# Fitting a nanobody to a helix-turn-helix protein

A protein surface that mixes charged and oily side chains poses a chemical problem: a binder must cover the nonpolar groups without stripping water from charges it cannot pair. The target here, a helix-turn-helix conjugative transposon-like domain-containing protein from Lactobacillales, presents such a mixture.

Target sequence, possibly one domain of the protein: MENYVNLVPMLVKAQQGDEESMEKLLEQFRNLLLKLSKNSYGFIDEDCYQILAERFIKAVRQFELIPPC

Starting nanobody (VHH) sequence: EVQLVESGGGLVQPGGSLRLSCAASGRTISGINRGWYRQAPGKGRELVAGITYADDDTGYADSVKGRFTISRDNAKNTLYLQMNSLRPEDTAVYYCAFTGFTLRNGVITRKYYWGQGTLVTVSS

The predicted pose of the binder on its target:
Amino acid sequence: MENYVNLVPMLVKAQQGDEESMEKLLEQFRNLLLKLSKNSYGFIDEDCYQILAERFIKAVRQFELIPPC
Amino acid sequence: EVQLVESGGGLVQPGGSLRLSCAASGRTISGINRGWYRQAPGKGRELVAGITYADDDTGYADSVKGRFTISRDNAKNTLYLQMNSLRPEDTAVYYCAFTGFTLRNGVITRKYYWGQGTLVTVSS
């Protein structure tokens, strides 16, 4: 359970522009992005992976850590 | 940066076998796909076989399925292509390729690493 909460400090650093933290976040989600990028032959569609990785970076930058009211 | 060197090409009779090797040196992080491509004279380069980095899923072109086997040895940082039941239409220059990405200043840049190629000739 606590393994899931270690992402917040890395997320905060990545939002602040730390590229090492962004790379670590990408690496933790790499297997998911790879699986989402498979084509009908079982290879990784590299264009699809690049799009997903770019969307992942955008999502990290736009994620709001807003406490409830 | 990754440097790739292929070996194992040569002349073989139809029905014969060859094993290609691709030795990778340098940085190997952020890889996506590893694979073998081939280019016959007067034709474009085509994917023959691929293996993903993390899950070792493999894929093959229909023309080689059942005859060729891609494998790896991570301790030696080497990619292999076992080619059995070779046919004259398998004649080509074979290239190994690694695909990876780099992140720099917030930009994802795709990097392709190619070897020099090794010639396989299947002829009687």

All structures and outcomes below come from computer prediction, and none is measured in a laboratory. Numbering runs sequentially along each chain, without an antibody scheme. Every change is in the nanobody, whose binding loops are CDR1, CDR2 and CDR3, and each mutant is compared with the best design so far, called the working design.

1. Changing threonine 58 to leucine, glycine 59 to serine and leucine 103 to glycine gives a mutant that comes out behind in the prediction. The first two positions lie in CDR2 and the third in CDR3. Neither this mutant nor the start can be placed reliably on the target, so contacts offer no explanation. The start remains the working design.

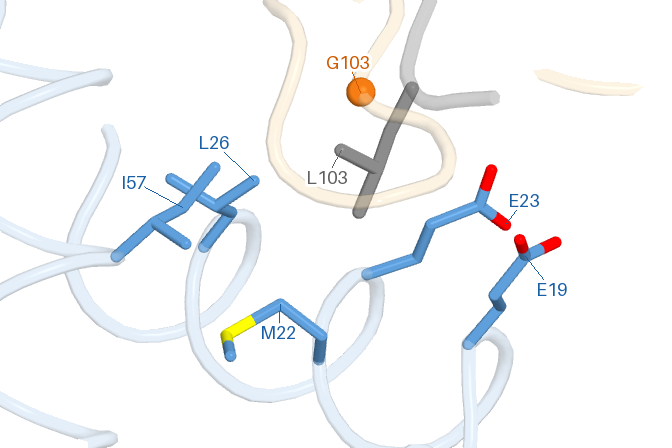
Leucine 103 to glycine is shown near target Glu19, Met22 and Glu23, with the old side chain gray, the new residue orange and target residues blue. The close-ups each come from a single predicted structure, whose polar contacts are dashed; the description keeps to bonds found in a majority of the models.

2. With glycine 31 to threonine in CDR1 and arginine 110 to glutamate in CDR3, the mutant falls behind and is dropped. One change restricts the backbone and the other reverses a charge, but without a dependable pose neither can be blamed.

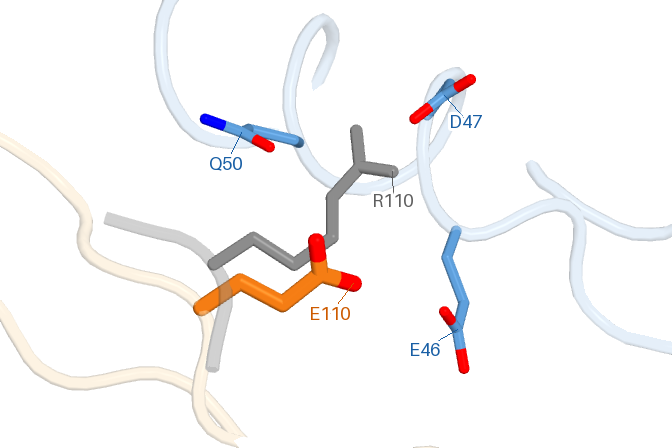
Arginine 110 to glutamate is shown beside target Glu46, Asp47 and Gln50.

3. Glycine 50 to threonine in CDR2, with phenylalanine 101 to proline and arginine 110 to isoleucine in CDR3, comes out behind in the prediction. CDR3 gives up a ring, a charge and some backbone freedom. Its placement is still uncertain, and the changes are discarded.

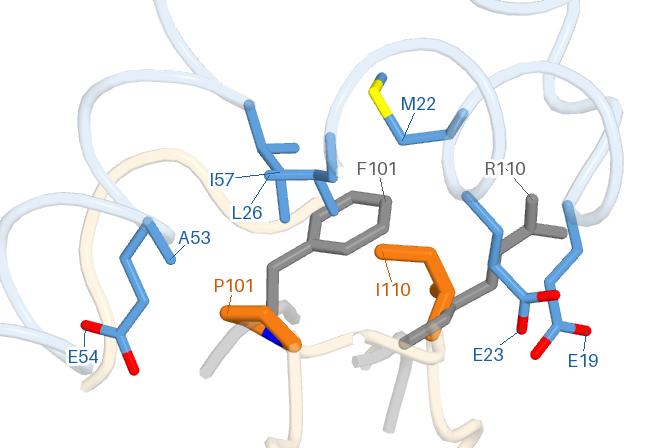
Arginine 110 to isoleucine and phenylalanine 101 to proline appear near target Met22, Leu26 and Ile57, with the old binder laid onto the new pose.

4. Leucine 103 to aspartate, isoleucine 108 to valine and arginine 110 to lysine, all in CDR3, leave the mutant trailing the start. The loop has less nonpolar surface to bury, though no trustworthy pose links that to the result. None is kept.

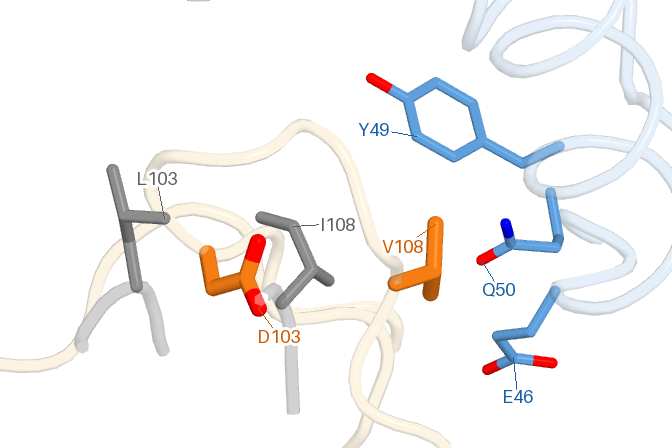
Isoleucine 108 to valine and leucine 103 to aspartate appear with target Glu46, Tyr49 and Gln50, the old binder overlaid on the new pose.

5. Serine 30 to glycine and asparagine 33 to leucine in CDR1, plus asparagine 105 to glycine in CDR3, come out about level. Replacing these polar side chains leaves the pose unresolved, so the working design stands.

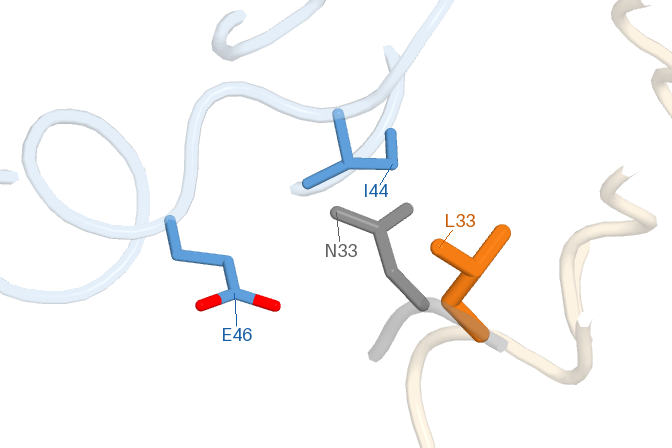
Asparagine 33 to leucine is shown near target Ile44 and Glu46.

6. Threonine 99 to isoleucine and isoleucine 108 to leucine, both in CDR3, come out ahead in the prediction. A credible pose now emerges. Ile99 rests against target Glu46, while Leu108 lies against target Glu54 and hydrogen bonds through its backbone to target Gln50. Even glutamate has a hydrocarbon stem that a nonpolar neighbor can cover, so improved packing is a plausible cause, though either change could be responsible. Both enter the working design.

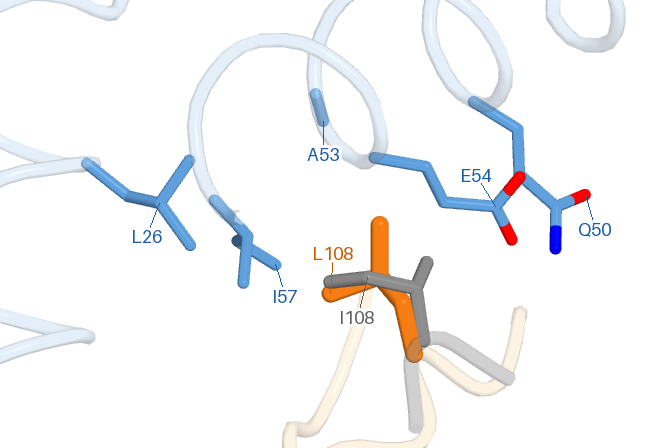
Isoleucine 108 to leucine is shown among target Gln50, Ala53, Glu54 and Ile57.

7. Glycine 59 to tryptophan with arginine 110 to tyrosine lands behind, and the pose becomes unreliable. In the working design, Gly59 only brushes target Gly42 and Phe43, whereas Arg110 forms salt bridges with target Glu46 and Asp47 and a hydrogen bond to Gln50. Neutral tyrosine cannot replace that charge pairing, which may explain the loss, although the bulky tryptophan could also interfere. Both are rejected.

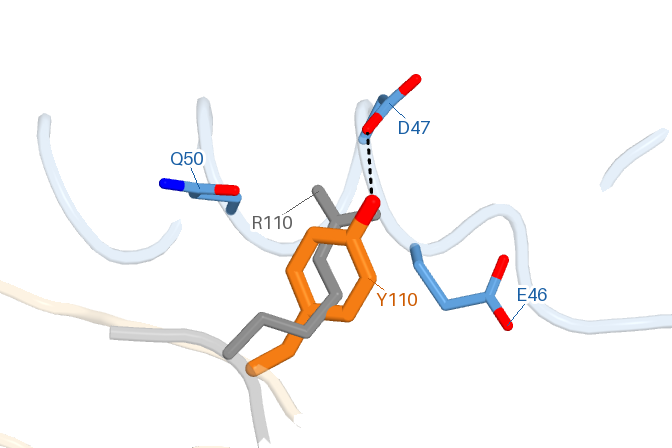
Arginine 110 to tyrosine is shown facing target Glu46, Asp47 and Gln50.

8. The mutant carrying glycine 31 to glutamate and leucine 108 to glutamine comes out behind and is set aside. Beforehand, the backbone of Gly31 bonds to target Arg30, and Leu108 sits on the target helix bearing Gln50 and Glu54. Afterward, no clear pose remains. A polar amide may suit that packing site poorly, but the added charge at position 31 cannot be ruled out.

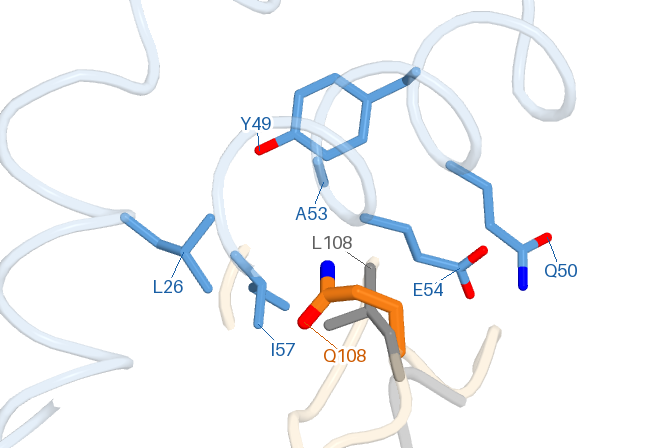
Leucine 108 to glutamine is shown with target Gln50, Ala53, Glu54 and Ile57.

9. Glycine 31 to isoleucine and isoleucine 99 to valine finish roughly even with the working design and are not adopted. Ile31 keeps the bond to target Arg30, which uses the binder's backbone and so needs no particular side chain. The shorter Val99 still reaches target Glu46.

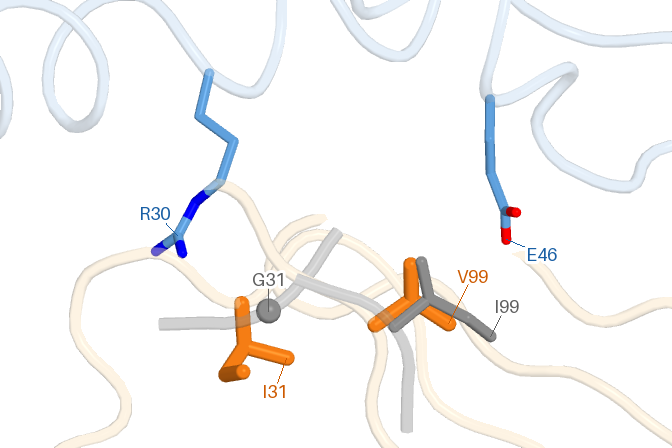
Glycine 31 to isoleucine and isoleucine 99 to valine are shown with target Arg30 and Glu46.

10. Asparagine 33 to glutamine in CDR1 and threonine 52 to isoleucine in CDR2 move the mutant ahead in the prediction. Both old residues lean on Ile44, in a target loop. Gln33, longer by a methylene, keeps that contact and adds a hydrogen bond to the Ile44 backbone. Ile52 extends its packing to target Leu34 and Lys38, suggesting that this patch prefers hydrocarbon to a hydroxyl. The pair shares the credit and is carried forward.

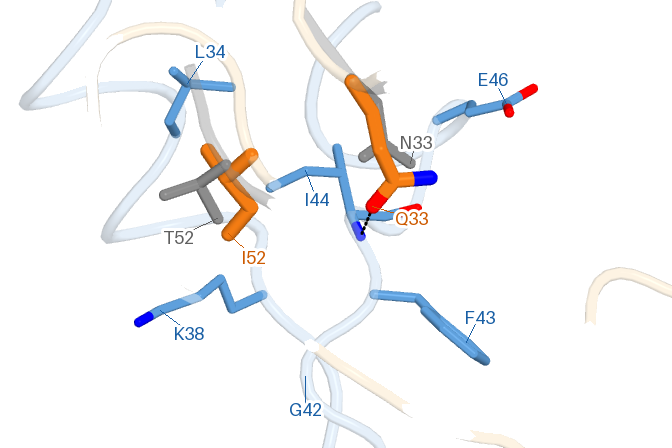
Threonine 52 to isoleucine and asparagine 33 to glutamine are shown by target Leu34, Lys38 and Ile44.

11. For glycine 50 to arginine in CDR2 and tyrosine 112 to histidine in CDR3, the prediction is about a tie. Where Gly50 hardly meets target Phe43, Arg50 lies against it and bonds to the backbone of target Gly42. However, binder Gln33 loses its hold on target Ile44, and His112 keeps the hydrogen bond to target Glu46 without tyrosine's packing. Gains and losses seem to cancel, and neither change is retained.

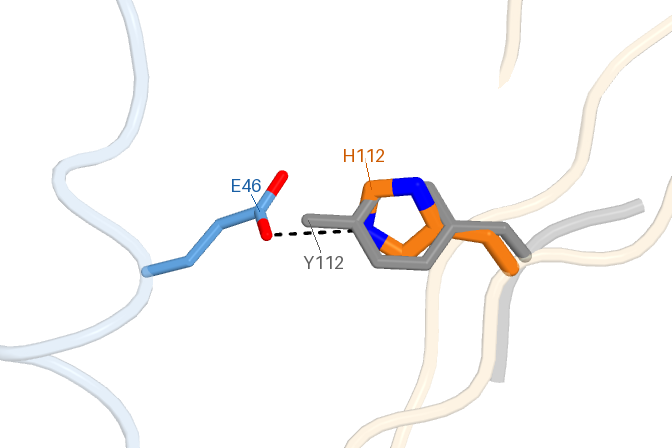
Tyrosine 112 to histidine is shown next to target Glu46.

12. Leucine 103 to asparagine, arginine 104 to proline and leucine 108 to asparagine put the mutant far behind, with no dependable pose. In the working design, Leu103 covers target Glu19, Met22 and Glu23, Leu108 covers target Gln50, Ala53 and Glu54, and Arg104 makes little contact. Turning both leucines polar probably removes much of CDR3's packing, and proline may distort the loop as well. The mutant is discarded.

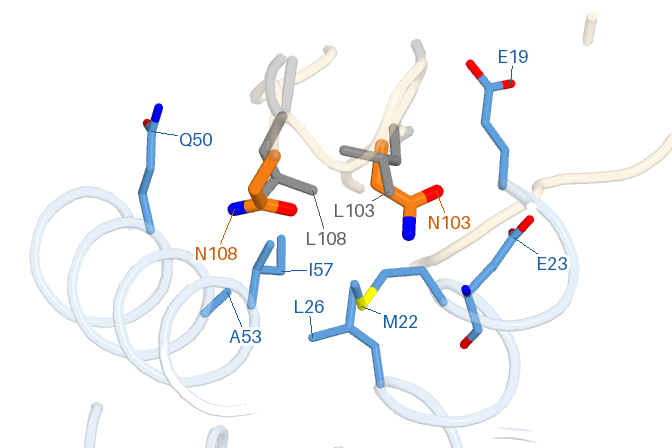
Leucine 103 to asparagine and leucine 108 to asparagine are shown with target Met22, Leu26, Ala53 and Ile57.

13. Glycine 31 to valine, tyrosine 53 to serine and threonine 102 to arginine, one in each CDR, come out ahead. Thr102 scarcely reaches target Glu23, but the long, positive Arg102 forms a salt bridge with it. Ser53 gives up tyrosine's packing on target Arg30, which position 31 only grazes before and after. Nearby, binder Ala54 now meets target Leu34, and binder Asp55 pairs with target Lys35. The new charge pairs and a resettled CDR2 may both contribute, and all three changes are kept.

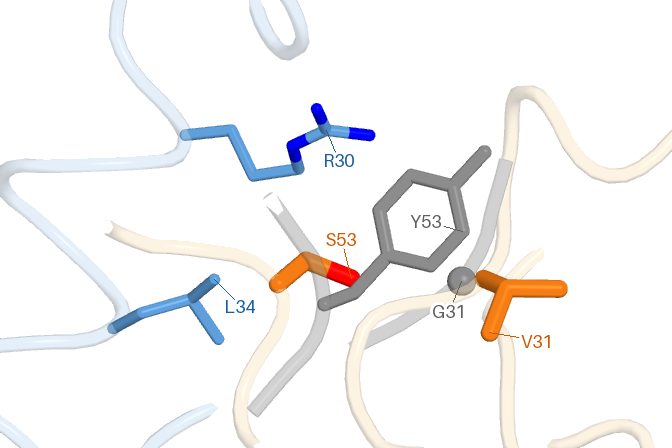
Tyrosine 53 to serine and glycine 31 to valine are shown near target Arg30 and Leu34.

14. With serine 53 to threonine, arginine 104 to aspartate and tyrosine 112 to phenylalanine, the mutant drops behind in the prediction. Positions 53 and 104 remain at the fringe of the interface. Phe112, lacking a hydroxyl, loses the hydrogen bond to target Glu46 and most of its contact there, while binder Leu103 comes off target Ile57. The missing hydroxyl is a likely cause, though it is not tested alone. The working design is unchanged.

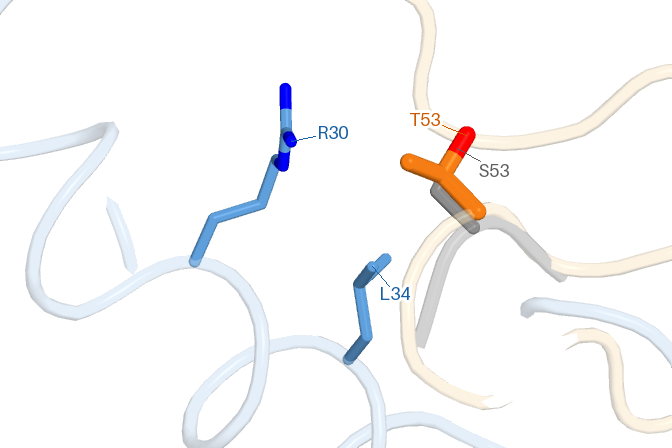
Serine 53 to threonine is shown near target Arg30 and Leu34.

15. Serine 30 to glycine in CDR1, alanine 54 to glycine in CDR2 and glycine 100 to alanine in CDR3 pull ahead and join the working design. Position 30 stays marginal, Gly54 gives up alanine's packing on target Asn31 and Leu34, and position 100 has no lasting contact either way. Elsewhere, binder Ile32 gains packing on target Ile44, and binder Leu108 replaces Leu103 against target Ile57. Binder Asp55 loses its salt bridge, and binder Arg110 its packing on target Asp47. The loops may be settling differently, but these contacts do not clearly explain the gain.

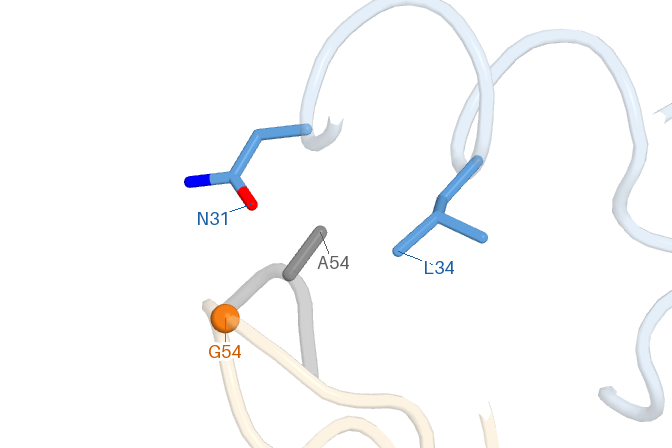
Alanine 54 to glycine is shown beside target Asn31 and Leu34.

16. Isoleucine 32 to leucine in CDR1 with isoleucine 52 to tryptophan in CDR2 comes out far behind in the prediction. Both isoleucines press on target Ile44, and neither replacement does. Leu32 picks up target Arg30 instead, while Trp52 reaches target Lys35 and bonds to the backbone of target Gly42. Binder Tyr60 also loses its backbone-to-backbone hydrogen bond with target Tyr41. The large ring may wedge the target loop away, although the reshaped side chain at position 32 could share the blame. Both isoleucines stay.

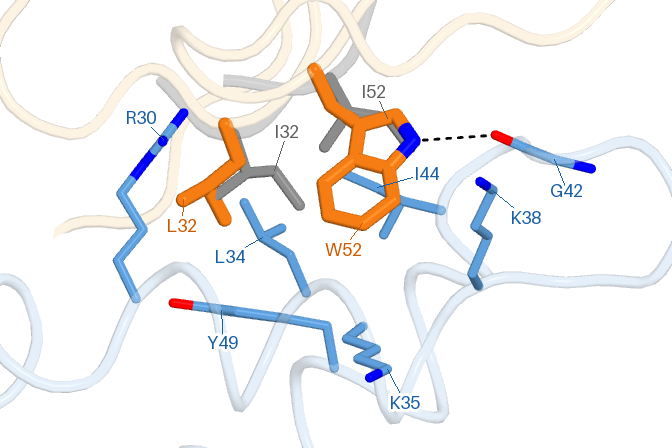
Isoleucine 52 to tryptophan and isoleucine 32 to leucine are shown among target Leu34, Lys38, Gly42, Ile44 and Tyr49.

17. Threonine 109 to arginine and tyrosine 112 to histidine, both in CDR3, come out about level and are not taken up. Neither residue at position 109 engages the target steadily. His112 both touches and hydrogen bonds to target Glu46, as tyrosine does. Together with mutants 11 and 14, this suggests that the hydrogen bond matters more than which ring supplies it.

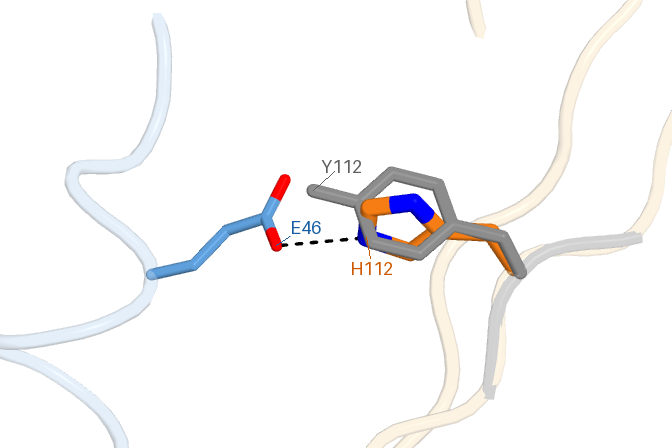
Tyrosine 112 to histidine is shown with target Glu46.

The best design overall is mutant 15, which also carries the changes from mutants 6, 10 and 13. It comes out far ahead of the start in the prediction, although its interface is modelled with only moderate confidence.

Final sequence: EVQLVESGGGLVQPGGSLRLSCAASGRTIGVIQRGWYRQAPGKGRELVAGIISGDDDTGYADSVKGRFTISRDNAKNTLYLQMNSLRPEDTAVYYCAFIAFRLRNGVLTRKYYWGQGTLVTVSS

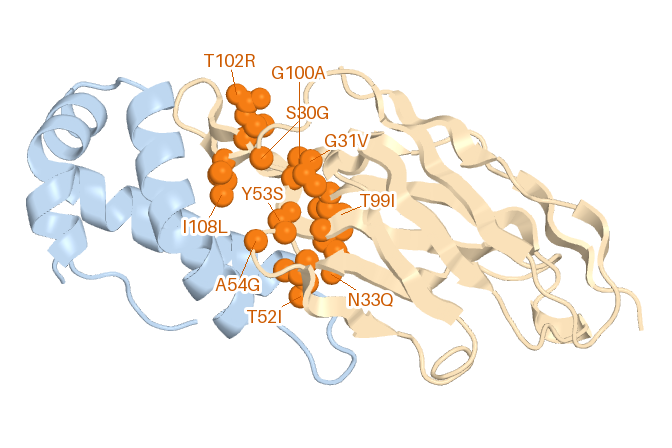
The final complex is shown with the target pale blue, the binder pale orange and side chains that differ from the start as orange spheres.

Against this target, the predictions favor a CDR3 that combines nonpolar packing with positive charge. Binder Leu103 covers the area around target Met22, Leu108 covers target Ala53, Glu54 and Ile57, and Ile99 and Phe101 gather at target Glu46. Binder Arg102 pairs with target Glu23, Arg110 pairs with target Glu46 and Asp47, and position 112 appears to want a hydrogen bond donor, either tyrosine or histidine. The loop's backbone adds bonds to target Glu19, Glu23 and Gln50.

Around target Leu34 and Ile44, the favored binder has compact, branched isoleucines at positions 32 and 52, with Gln33 reaching the target backbone. Binder Asp57 pairs with target Lys38, while framework Leu47 meets target Phe43, and framework Tyr60 and Asp62 meet target Tyr41. Because the changes come in groups, the cautions are inferences, but the predictions argue against polar replacements at positions 103 and 108, loss of the charge at 110 or the donor at 112, and a bulky ring at 52.